This site poses a problem of mixed chemistry. The target, a DinB-like domain-containing protein from an Acidobacteriota bacterium, offers acidic side chains, basic ones and greasy patches, all close together on its helices. What should a binder place against each? The binder here is a nanobody, a single antibody domain that reaches its target through flexible loops called CDRs. The structures and the changes in binding described below are a computer model's predictions, not observations, and whether any of these designs truly binds is unknown.

Target sequence: MRTTELLLDELNRVFGGNAWHGPALRNLLDGVSEKQSVARPLPNAHSILELVVHVGTWMDVVARRLAGNVVDSTTVPDWSDVTKRSWRGVIEELERAQSRLCDAVARMSTDDLQSPVPGKQLTKHEEILGVLNHTVYHSGQISLLKKS

Starting nanobody: QVQLVESGGGSVQAGGSLRLSCAASGNTRLIFTMGWFRQAPGKEREGVAALERNGDGTYYADSVKGRFTVSLDNAKNTVYLQMNSLKPEDTALYYCAAKHVYIFGGKFREEHIKYWGQGTQVTVSA

Residues are numbered sequentially along each chain. In the starting model, CDR1 sets binder Arg29 against target Glu5, a salt bridge, and rests binder Leu30 and Phe32 on target Leu8. CDR3 does the rest: binder His100 and Tyr102 meet target Asn12, Phe104 covers target Phe15, and Glu111 pairs with target Arg96. This is the first working design; each variant is compared with the working design of its moment.

## Serine at 105

Problem: Binder Gly105 sits in CDR3, lightly touching target Arg26 and Glu95. Is the Gly105→Ser variant going to bind the target worse?

Solution: Yes, worse, by prediction, and the working design stays as it is. The model finds no trustworthy placement for the variant, so there are no new contacts to read. The old ones were slight and do not explain the loss.

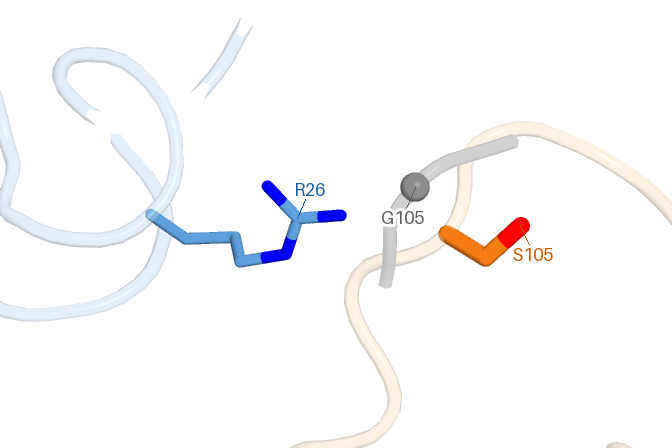
Gly105→Ser near target Arg26, with the old side chain gray, the new one orange and the target blue. Each close-up shows one of several predicted models, with close polar atoms joined by dashes; the description keeps to bonds found in a majority of the models.

## Four substitutions across three loops

Problem: Does Asn27→Gly + Leu30→His + Gly55→Ser + Phe104→Trp make the binder–target association less stable?

Solution: Yes, the association is predicted to become less stable, and the working design is kept. Before, binder Leu30 lies on target Leu8 and Ala106, and binder Phe104 on target Phe15, Glu95 and Gln98. Asn27 has only light contact, and Gly55 none that lasts. The variant yields no dependable pose. Perhaps the more polar His30 suits the greasy Leu8 and Ala106 less well, but the four changes came together and none can be singled out.

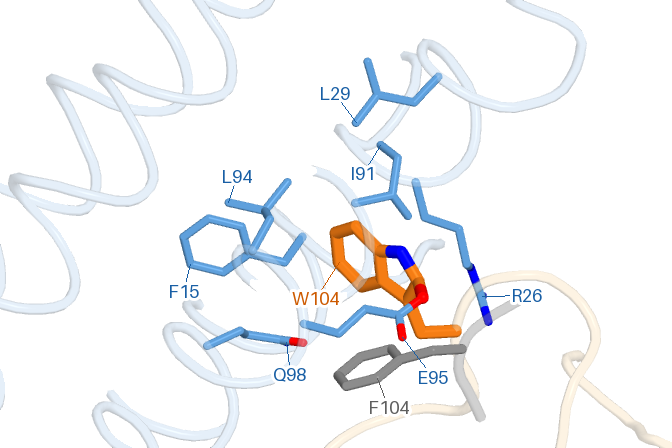
Phe104→Trp among target Phe15, Arg26, Leu29, Ile91, Leu94, Glu95 and Gln98.

## Charges moved in CDR1 and CDR3

Problem: Is binding gained or reduced with Arg29→Gly + Phe32→Asp + Phe104→Arg + Lys107→Ala?

Solution: Reduced, and by a large margin in the model's estimate; nothing is carried forward. The working design has the Arg29 salt bridge to target Glu5, Phe32 against target Leu8, Asp9 and Asn12, and Phe104 on target Phe15. Lys107 sits near target Arg88, a like charge. No interface can be read for the variant. A plausible inference is that a charged Arg104 is a poor partner for the greasy Phe15, though the shares of blame stay unknown.

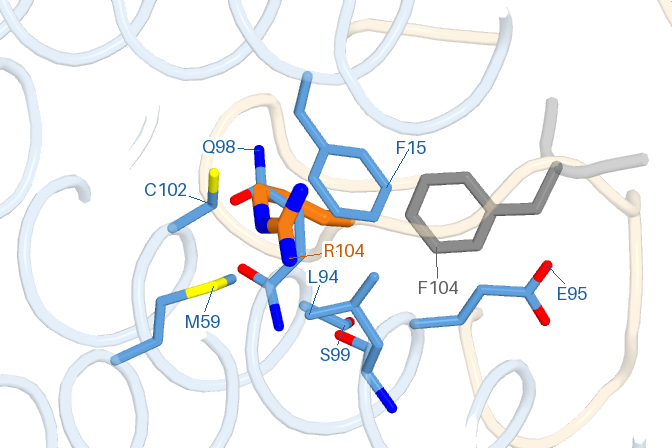
Phe104→Arg, laid onto the earlier design's pose, near target Phe15, Met59, Leu94, Glu95, Gln98, Ser99 and Cys102.

## Polar and acidic changes, with a valine

Problem: Should I expect Leu30→Gln + Phe32→Glu + Gly105→Val + Glu111→Asp to leave binding to the target intact, or change it?

Solution: Change it, much for the worse, according to the prediction. The working design stands. At risk are Leu30 on target Leu8 and Ala106, Phe32 on target Leu8, Asp9 and Asn12, and the salt bridge from Glu111 to target Arg96. The variant gives no reliable pose. Glu32 would bring a negative charge towards target Asp9, also negative, which may contribute; the trial cannot isolate it.

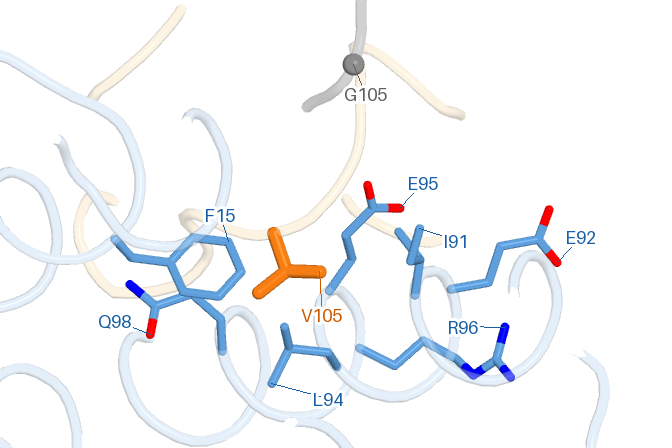
Gly105→Val, laid onto the earlier design's pose, near target Phe15, Ile91, Glu92, Leu94, Glu95, Arg96 and Gln98.

## A hydroxyl at 32 and three CDR3 changes

Problem: Indicate whether Phe32→Tyr + Val101→Thr + Ile103→Leu + Gly105→Ser raises, lowers, or preserves binding to the target.

Solution: Raises it, with a large predicted gain, and all four substitutions enter the working design. Tyr32 keeps the packing of Phe32 on target Leu8, Asp9 and Asn12, and its side chain adds hydrogen bonds to Asp9, one of them to the backbone. Thr101 packs on target Gln98 and Cys102, the backbone of Leu103 now hydrogen-bonds to target Arg26, and Phe104 also reaches Arg26. Tyr32 may help by joining a polar group to an aromatic ring, but the gain belongs to the set. Ser105 was predicted to hurt when tried alone, so its effect seems to depend on its company.

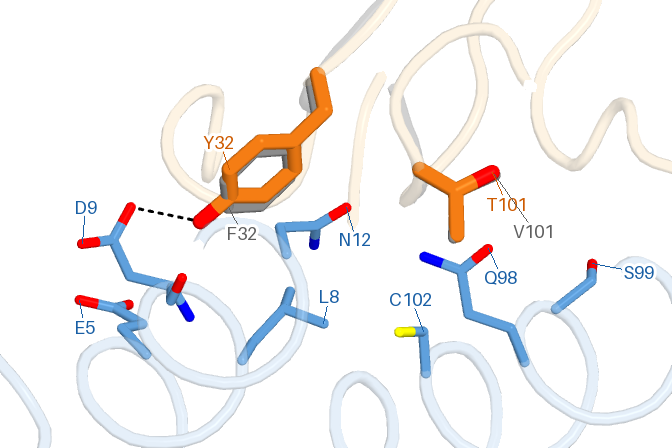
Phe32→Tyr and Val101→Thr near target Glu5, Leu8, Asp9, Asn12, Gln98, Ser99 and Cys102.

## The hydroxyl removed, among other changes

Problem: Is this binder improved by Arg29→Tyr + Tyr32→Phe + Leu103→Ala + Glu111→Ile?

Solution: It appears not; binding is predicted to worsen greatly, and the working design is unchanged. There, Arg29 lies on target Met1 and Glu5, Tyr32 hydrogen-bonds to target Asp9, the Leu103 backbone holds target Arg26, and Glu111 packs on target Arg96. The variant has no pose worth reading. Phe32 cannot make the side-chain hydrogen bonds of Tyr32, one likely cost among four entangled changes.

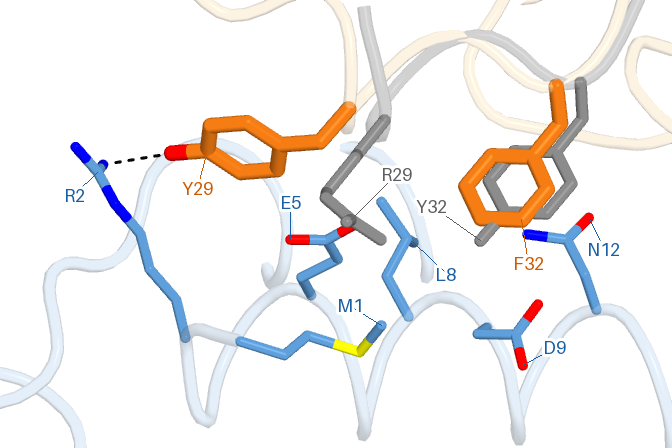
Tyr32→Phe and Arg29→Tyr near target Met1, Arg2, Glu5, Leu8, Asp9 and Asn12.

## Charges neutralized, a ring removed

Problem: Is the Arg29→Asn + Tyr32→Thr + Glu52→Gln + Thr101→Ile variant going to bind the target worse?

Solution: Yes, far worse, the model predicts, so none of these is adopted. In the working design, Arg29 touches target Met1 and Glu5, Tyr32 grips target Asp9, Glu52 in CDR2 forms a salt bridge with target Arg26, and Thr101 packs on target Gln98 and Cys102. The variant's pose is too uncertain to interpret. Gln52, being neutral, cannot keep the salt bridge, which may be part of the loss.

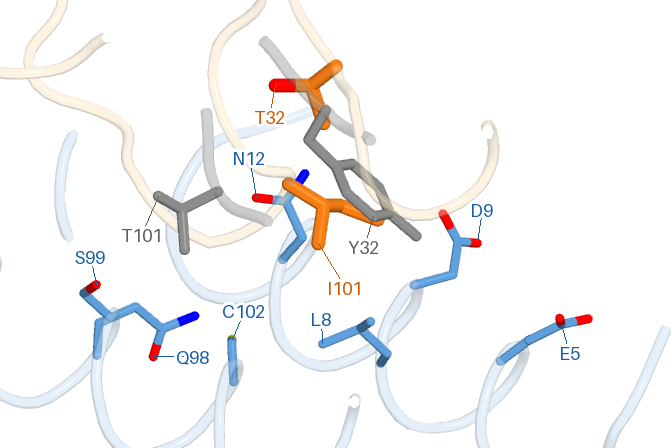
Tyr32→Thr and Thr101→Ile near target Glu5, Leu8, Asp9, Asn12, Gln98, Ser99 and Cys102.

## Histidine at 32, glutamate at 103

Problem: Target Arg26 is positive, so a nearby acid sounds attractive. Does Tyr32→His + Leu103→Glu make the binder–target association less stable?

Solution: Yes, much less stable by prediction, and the working design holds its place. Leu103 already meets Arg26 through its backbone, a contact that needs no charge on the side chain. Tyr32 supplies packing on target Leu8, Asp9 and Asn12 plus the hydrogen bonds to Asp9. With no settled pose for the variant, the contacts cannot say which of the two substitutions does the harm.

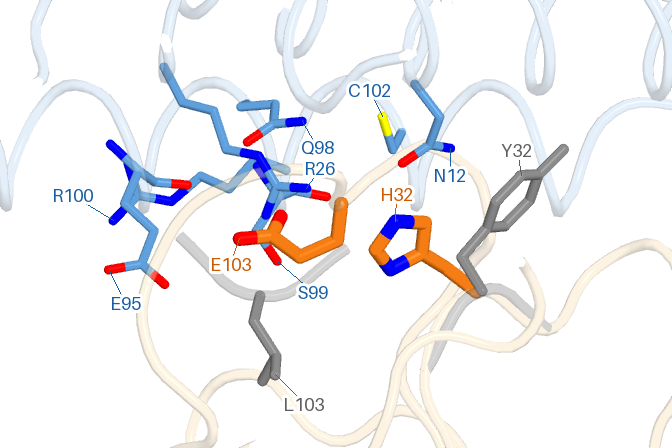
Tyr32→His and Leu103→Glu, laid onto the earlier design's pose, near target Asn12, Arg26, Glu95, Gln98, Ser99, Arg100 and Cys102.

## A larger ring at 102

Problem: Binder Tyr102, in CDR3, packs on target Asn12 and Gly16, and its backbone hydrogen-bonds to Asn12. Is binding gained or reduced with Tyr102→Trp?

Solution: Reduced, and the predicted drop is large; Tyr102 stays. This is a single substitution, so the loss is its own. No clear pose emerges for the variant. A reasonable inference is that the bulkier Trp does not fit where Tyr sits against Asn12 and Gly16.

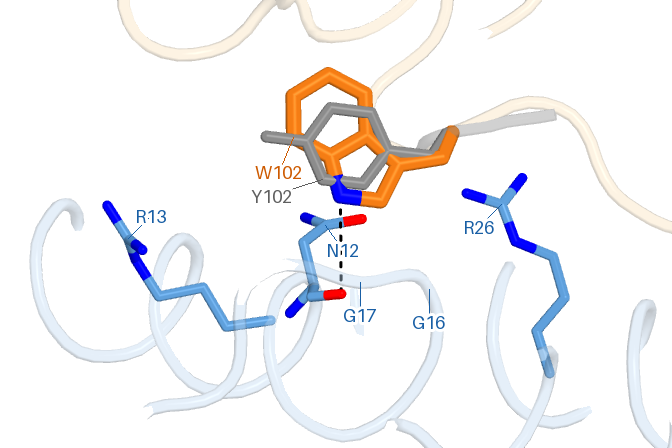
Tyr102→Trp near target Asn12, Arg13, Gly16, Gly17 and Arg26.

## Rings rearranged in CDR1 and CDR3

Problem: Should I expect Leu30→Tyr + Tyr32→His + Asn54→Asp + Phe104→Ile to leave binding to the target intact, or change it?

Solution: Change it, for the worse, and by a wide predicted margin. The working design goes on as before, with Leu30 on target Ala106, Tyr32 bonded to target Asp9, Asn54 brushing target Asn18 and Arg26, and Phe104 on target Arg26, Ile91, Leu94 and Glu95. The model offers no convincing pose for the variant. Ile104 is smaller than Phe and has no aromatic ring, so it may cover that patch less well, but the four effects are not separated.

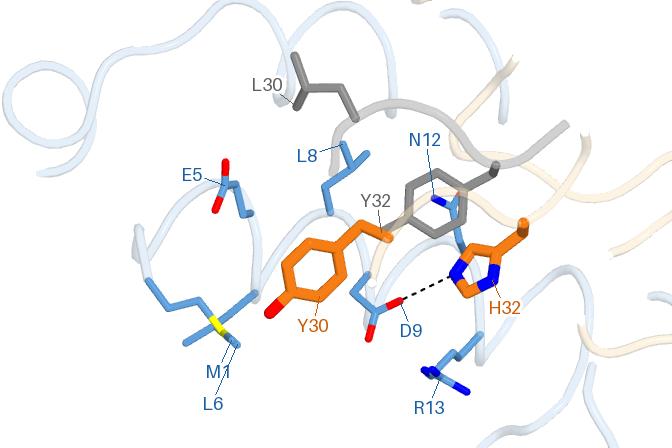
Tyr32→His and Leu30→Tyr near target Met1, Glu5, Leu6, Leu8, Asp9, Asn12 and Arg13.

## Arginine at 32, glutamate at 54

Problem: Target Asp9 is negative. Why not offer it a positive charge? Indicate whether Tyr32→Arg + Asn54→Glu raises, lowers, or preserves binding to the target.

Solution: Lowers it, greatly, in the model's view, and neither substitution is kept. Here a pose can be read. Arg32 does form the salt bridge with Asp9 and still packs on target Asn12, but the contact with target Leu8 and the hydrogen bonds of Tyr32 are gone. Glu54 lands near Asp9, where like charges should repel. Arg29 also loses target Met1. Either substitution could be responsible.

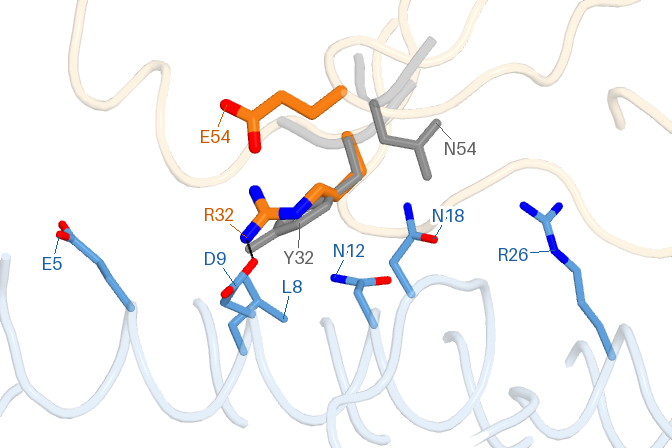
Tyr32→Arg and Asn54→Glu near target Glu5, Leu8, Asp9, Asn12, Asn18 and Arg26.

## Tyrosine at 114

Problem: Binder Lys114, late in CDR3, has a salt bridge with target Asp103 but a like charge near target Arg107. Is this binder improved by Lys114→Tyr?

Solution: It appears so; binding is predicted to be better, and Tyr114 joins the working design. The salt bridge is lost, yet Tyr114 packs on both Asp103 and Arg107. The likely reason is that a neutral aromatic ring can rest against Arg107, where the positive lysine would be repelled. Tyr32 no longer packs on target Asp9, though it keeps a hydrogen bond to it.

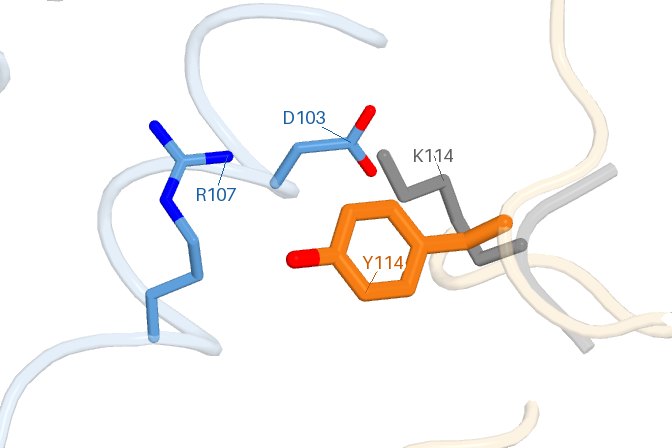
Lys114→Tyr near target Asp103 and Arg107.

## Methionine at 54, asparagine at 101

Problem: Is the Asn54→Met + Thr101→Asn variant going to bind the target worse?

Solution: Yes, far worse by prediction, and the working design is retained. The local changes look small: Met54 grazes target Asn18 instead of Arg26, and Asn101 packs on target Ser99 and Cys102 where Thr101 had Gln98 and Cys102. Elsewhere, Leu30 lets go of target Ala106, and His100 no longer packs on target Asp103. These losses fit a weaker interface, but do not show which substitution causes them.

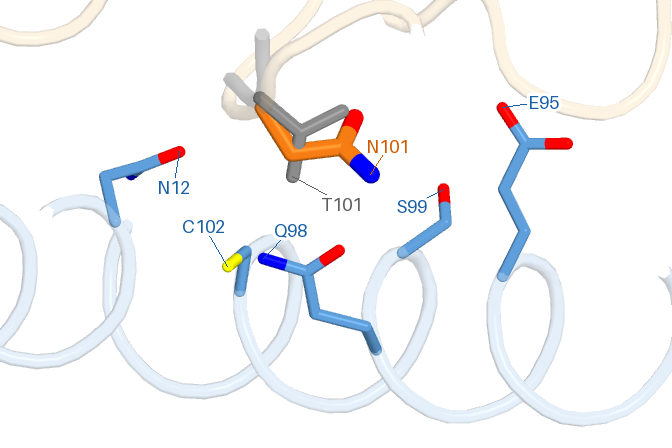
Thr101→Asn near target Asn12, Glu95, Gln98, Ser99 and Cys102.

## Arginine at 32, by itself

Problem: The earlier arginine came with a change at 54. Does Tyr32→Arg alone make the binder–target association less stable?

Solution: Yes, far less stable, the model predicts, and Tyr32 remains. Arg32 again gains its salt bridge with target Asp9 and keeps target Asn12, but gives up target Leu8 and the tyrosine's hydrogen bond. The Tyr102 backbone also loses its bond to Asn12. So this substitution is costly without any help from position 54. It seems that a charge pair does not make up for the lost ring.

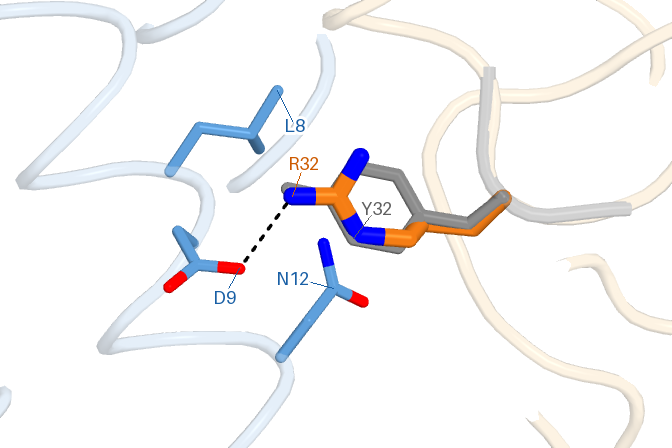
Tyr32→Arg near target Leu8, Asp9 and Asn12.

## Histidine at 114

Problem: If an aromatic ring is useful at 114, will another do? Is binding gained or reduced with Tyr114→His?

Solution: Reduced, with a large predicted loss, so Tyr114 stays. His114 still packs on target Asp103 and gains a hydrogen bond to target Ser99, but it no longer packs on target Arg107. The smaller ring probably covers less surface, and the new hydrogen bond does not appear to compensate.

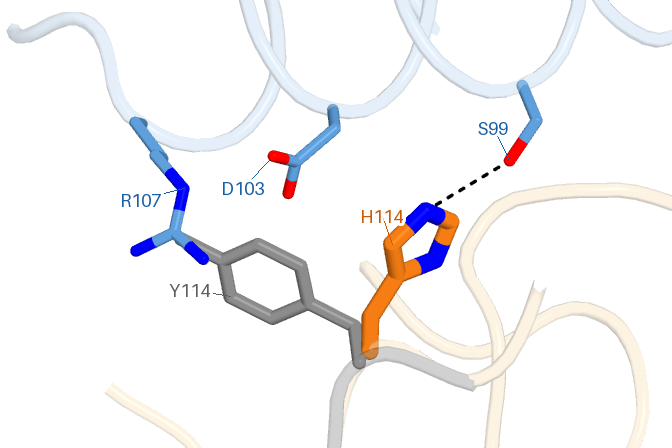
Tyr114→His near target Ser99, Asp103 and Arg107.

## Bulk at 104 and 105, acid at 112

Problem: Should I expect Asn54→Tyr + Phe104→Trp + Ser105→Phe + His112→Asp to leave binding to the target intact, or change it?

Solution: Change it, for the worse, in the model's prediction; the working design is not replaced. More contact is not lacking: Phe105 now packs on target Arg26 and Ile91, where Ser105 only grazed Ile91. Trp104 keeps most of Phe104's neighbors but loses Ile91, and Tyr54 merely brushes target Asn18. Asp112 ends up near target Glu95, and that like-charge pairing is a plausible cost, though not an isolated one.

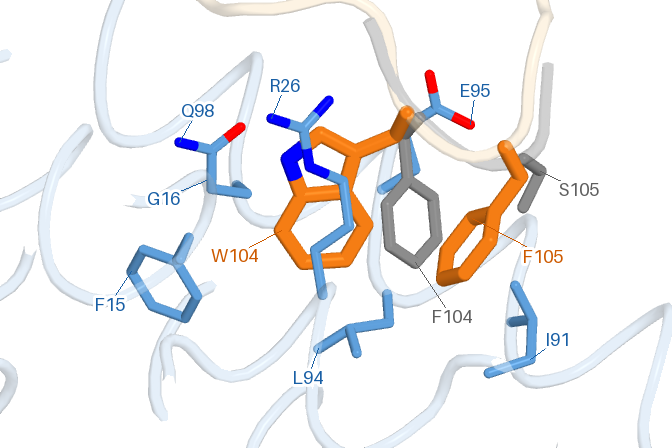
Phe104→Trp and Ser105→Phe near target Phe15, Gly16, Arg26, Ile91, Leu94, Glu95 and Gln98.

## Asparagine at 105, leucine at 112

Problem: Indicate whether Ser105→Asn + His112→Leu raises, lowers, or preserves binding to the target.

Solution: Raises it, by prediction, and both substitutions are carried forward. Asn105 touches target Ile91 as lightly as Ser105 did. Leu112 still packs on target Glu95 and Arg96, though no longer on Ser99. Nearby, binder Arg109 gains a salt bridge with Glu95, an attraction between opposite charges that may account for part of the gain. The two substitutions are not separated.

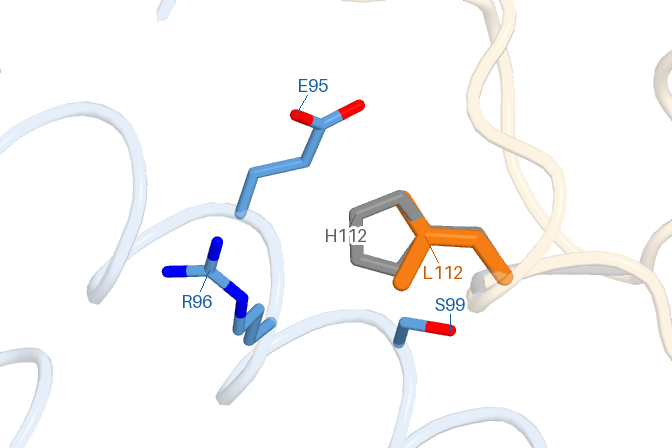
His112→Leu near target Glu95, Arg96 and Ser99.

## What this target wants

The last variant is the best design overall, predicted to bind far better than the starting nanobody. It differs from the start by Phe32→Tyr + Val101→Thr + Ile103→Leu + Gly105→Asn + His112→Leu + Lys114→Tyr.

Final design: QVQLVESGGGSVQAGGSLRLSCAASGNTRLIYTMGWFRQAPGKEREGVAALERNGDGTYYADSVKGRFTVSLDNAKNTVYLQMNSLKPEDTALYYCAAKHTYLFNGKFREELIYYWGQGTQVTVSA

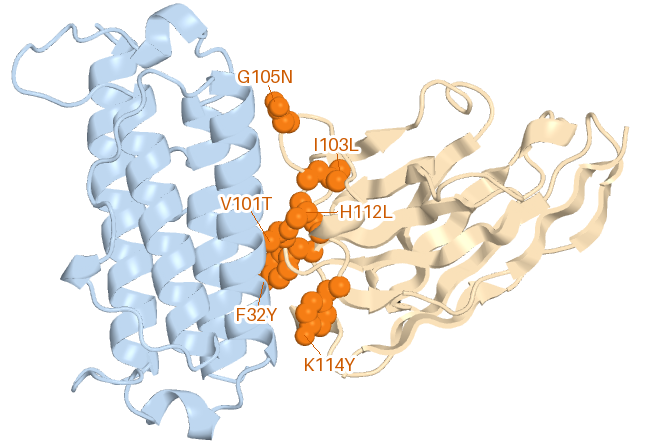
The whole final complex, target pale blue and binder pale orange, with the side chains that differ from the start as orange spheres.

The predictions favor a binder that matches each part of this mixed surface separately. At 32 they favor tyrosine, which packs on target Leu8 and Asn12 and hydrogen-bonds to Asp9. Arginine fails there even alone, while aspartate, glutamate, threonine and histidine appear only in losing combinations. At 102 tyrosine is favored over the larger tryptophan, and at 114 tyrosine over both lysine and histidine, beside target Asp103 and Arg107.

Phenylalanine at 104 covers target Phe15, Arg26, Ile91 and Glu95; tryptophan, arginine and isoleucine all sit in weaker variants, never tested alone. Charge is favored where it meets its opposite: Arg29 near target Glu5, Glu52 with Arg26, Arg109 with Glu92 and Glu95, and Glu111 with Arg96. Leucine at 112 looks suitable beside Glu95 and Arg96, with aspartate a doubtful choice. His100, never varied, holds Asn12 and Asp103.

Position 105 advises caution: serine loses alone yet belongs to a winning set, and asparagine wins only in company. Above all, the predictions warn against placing like charges together, and against trusting one new salt bridge or hydrogen bond to repay lost packing.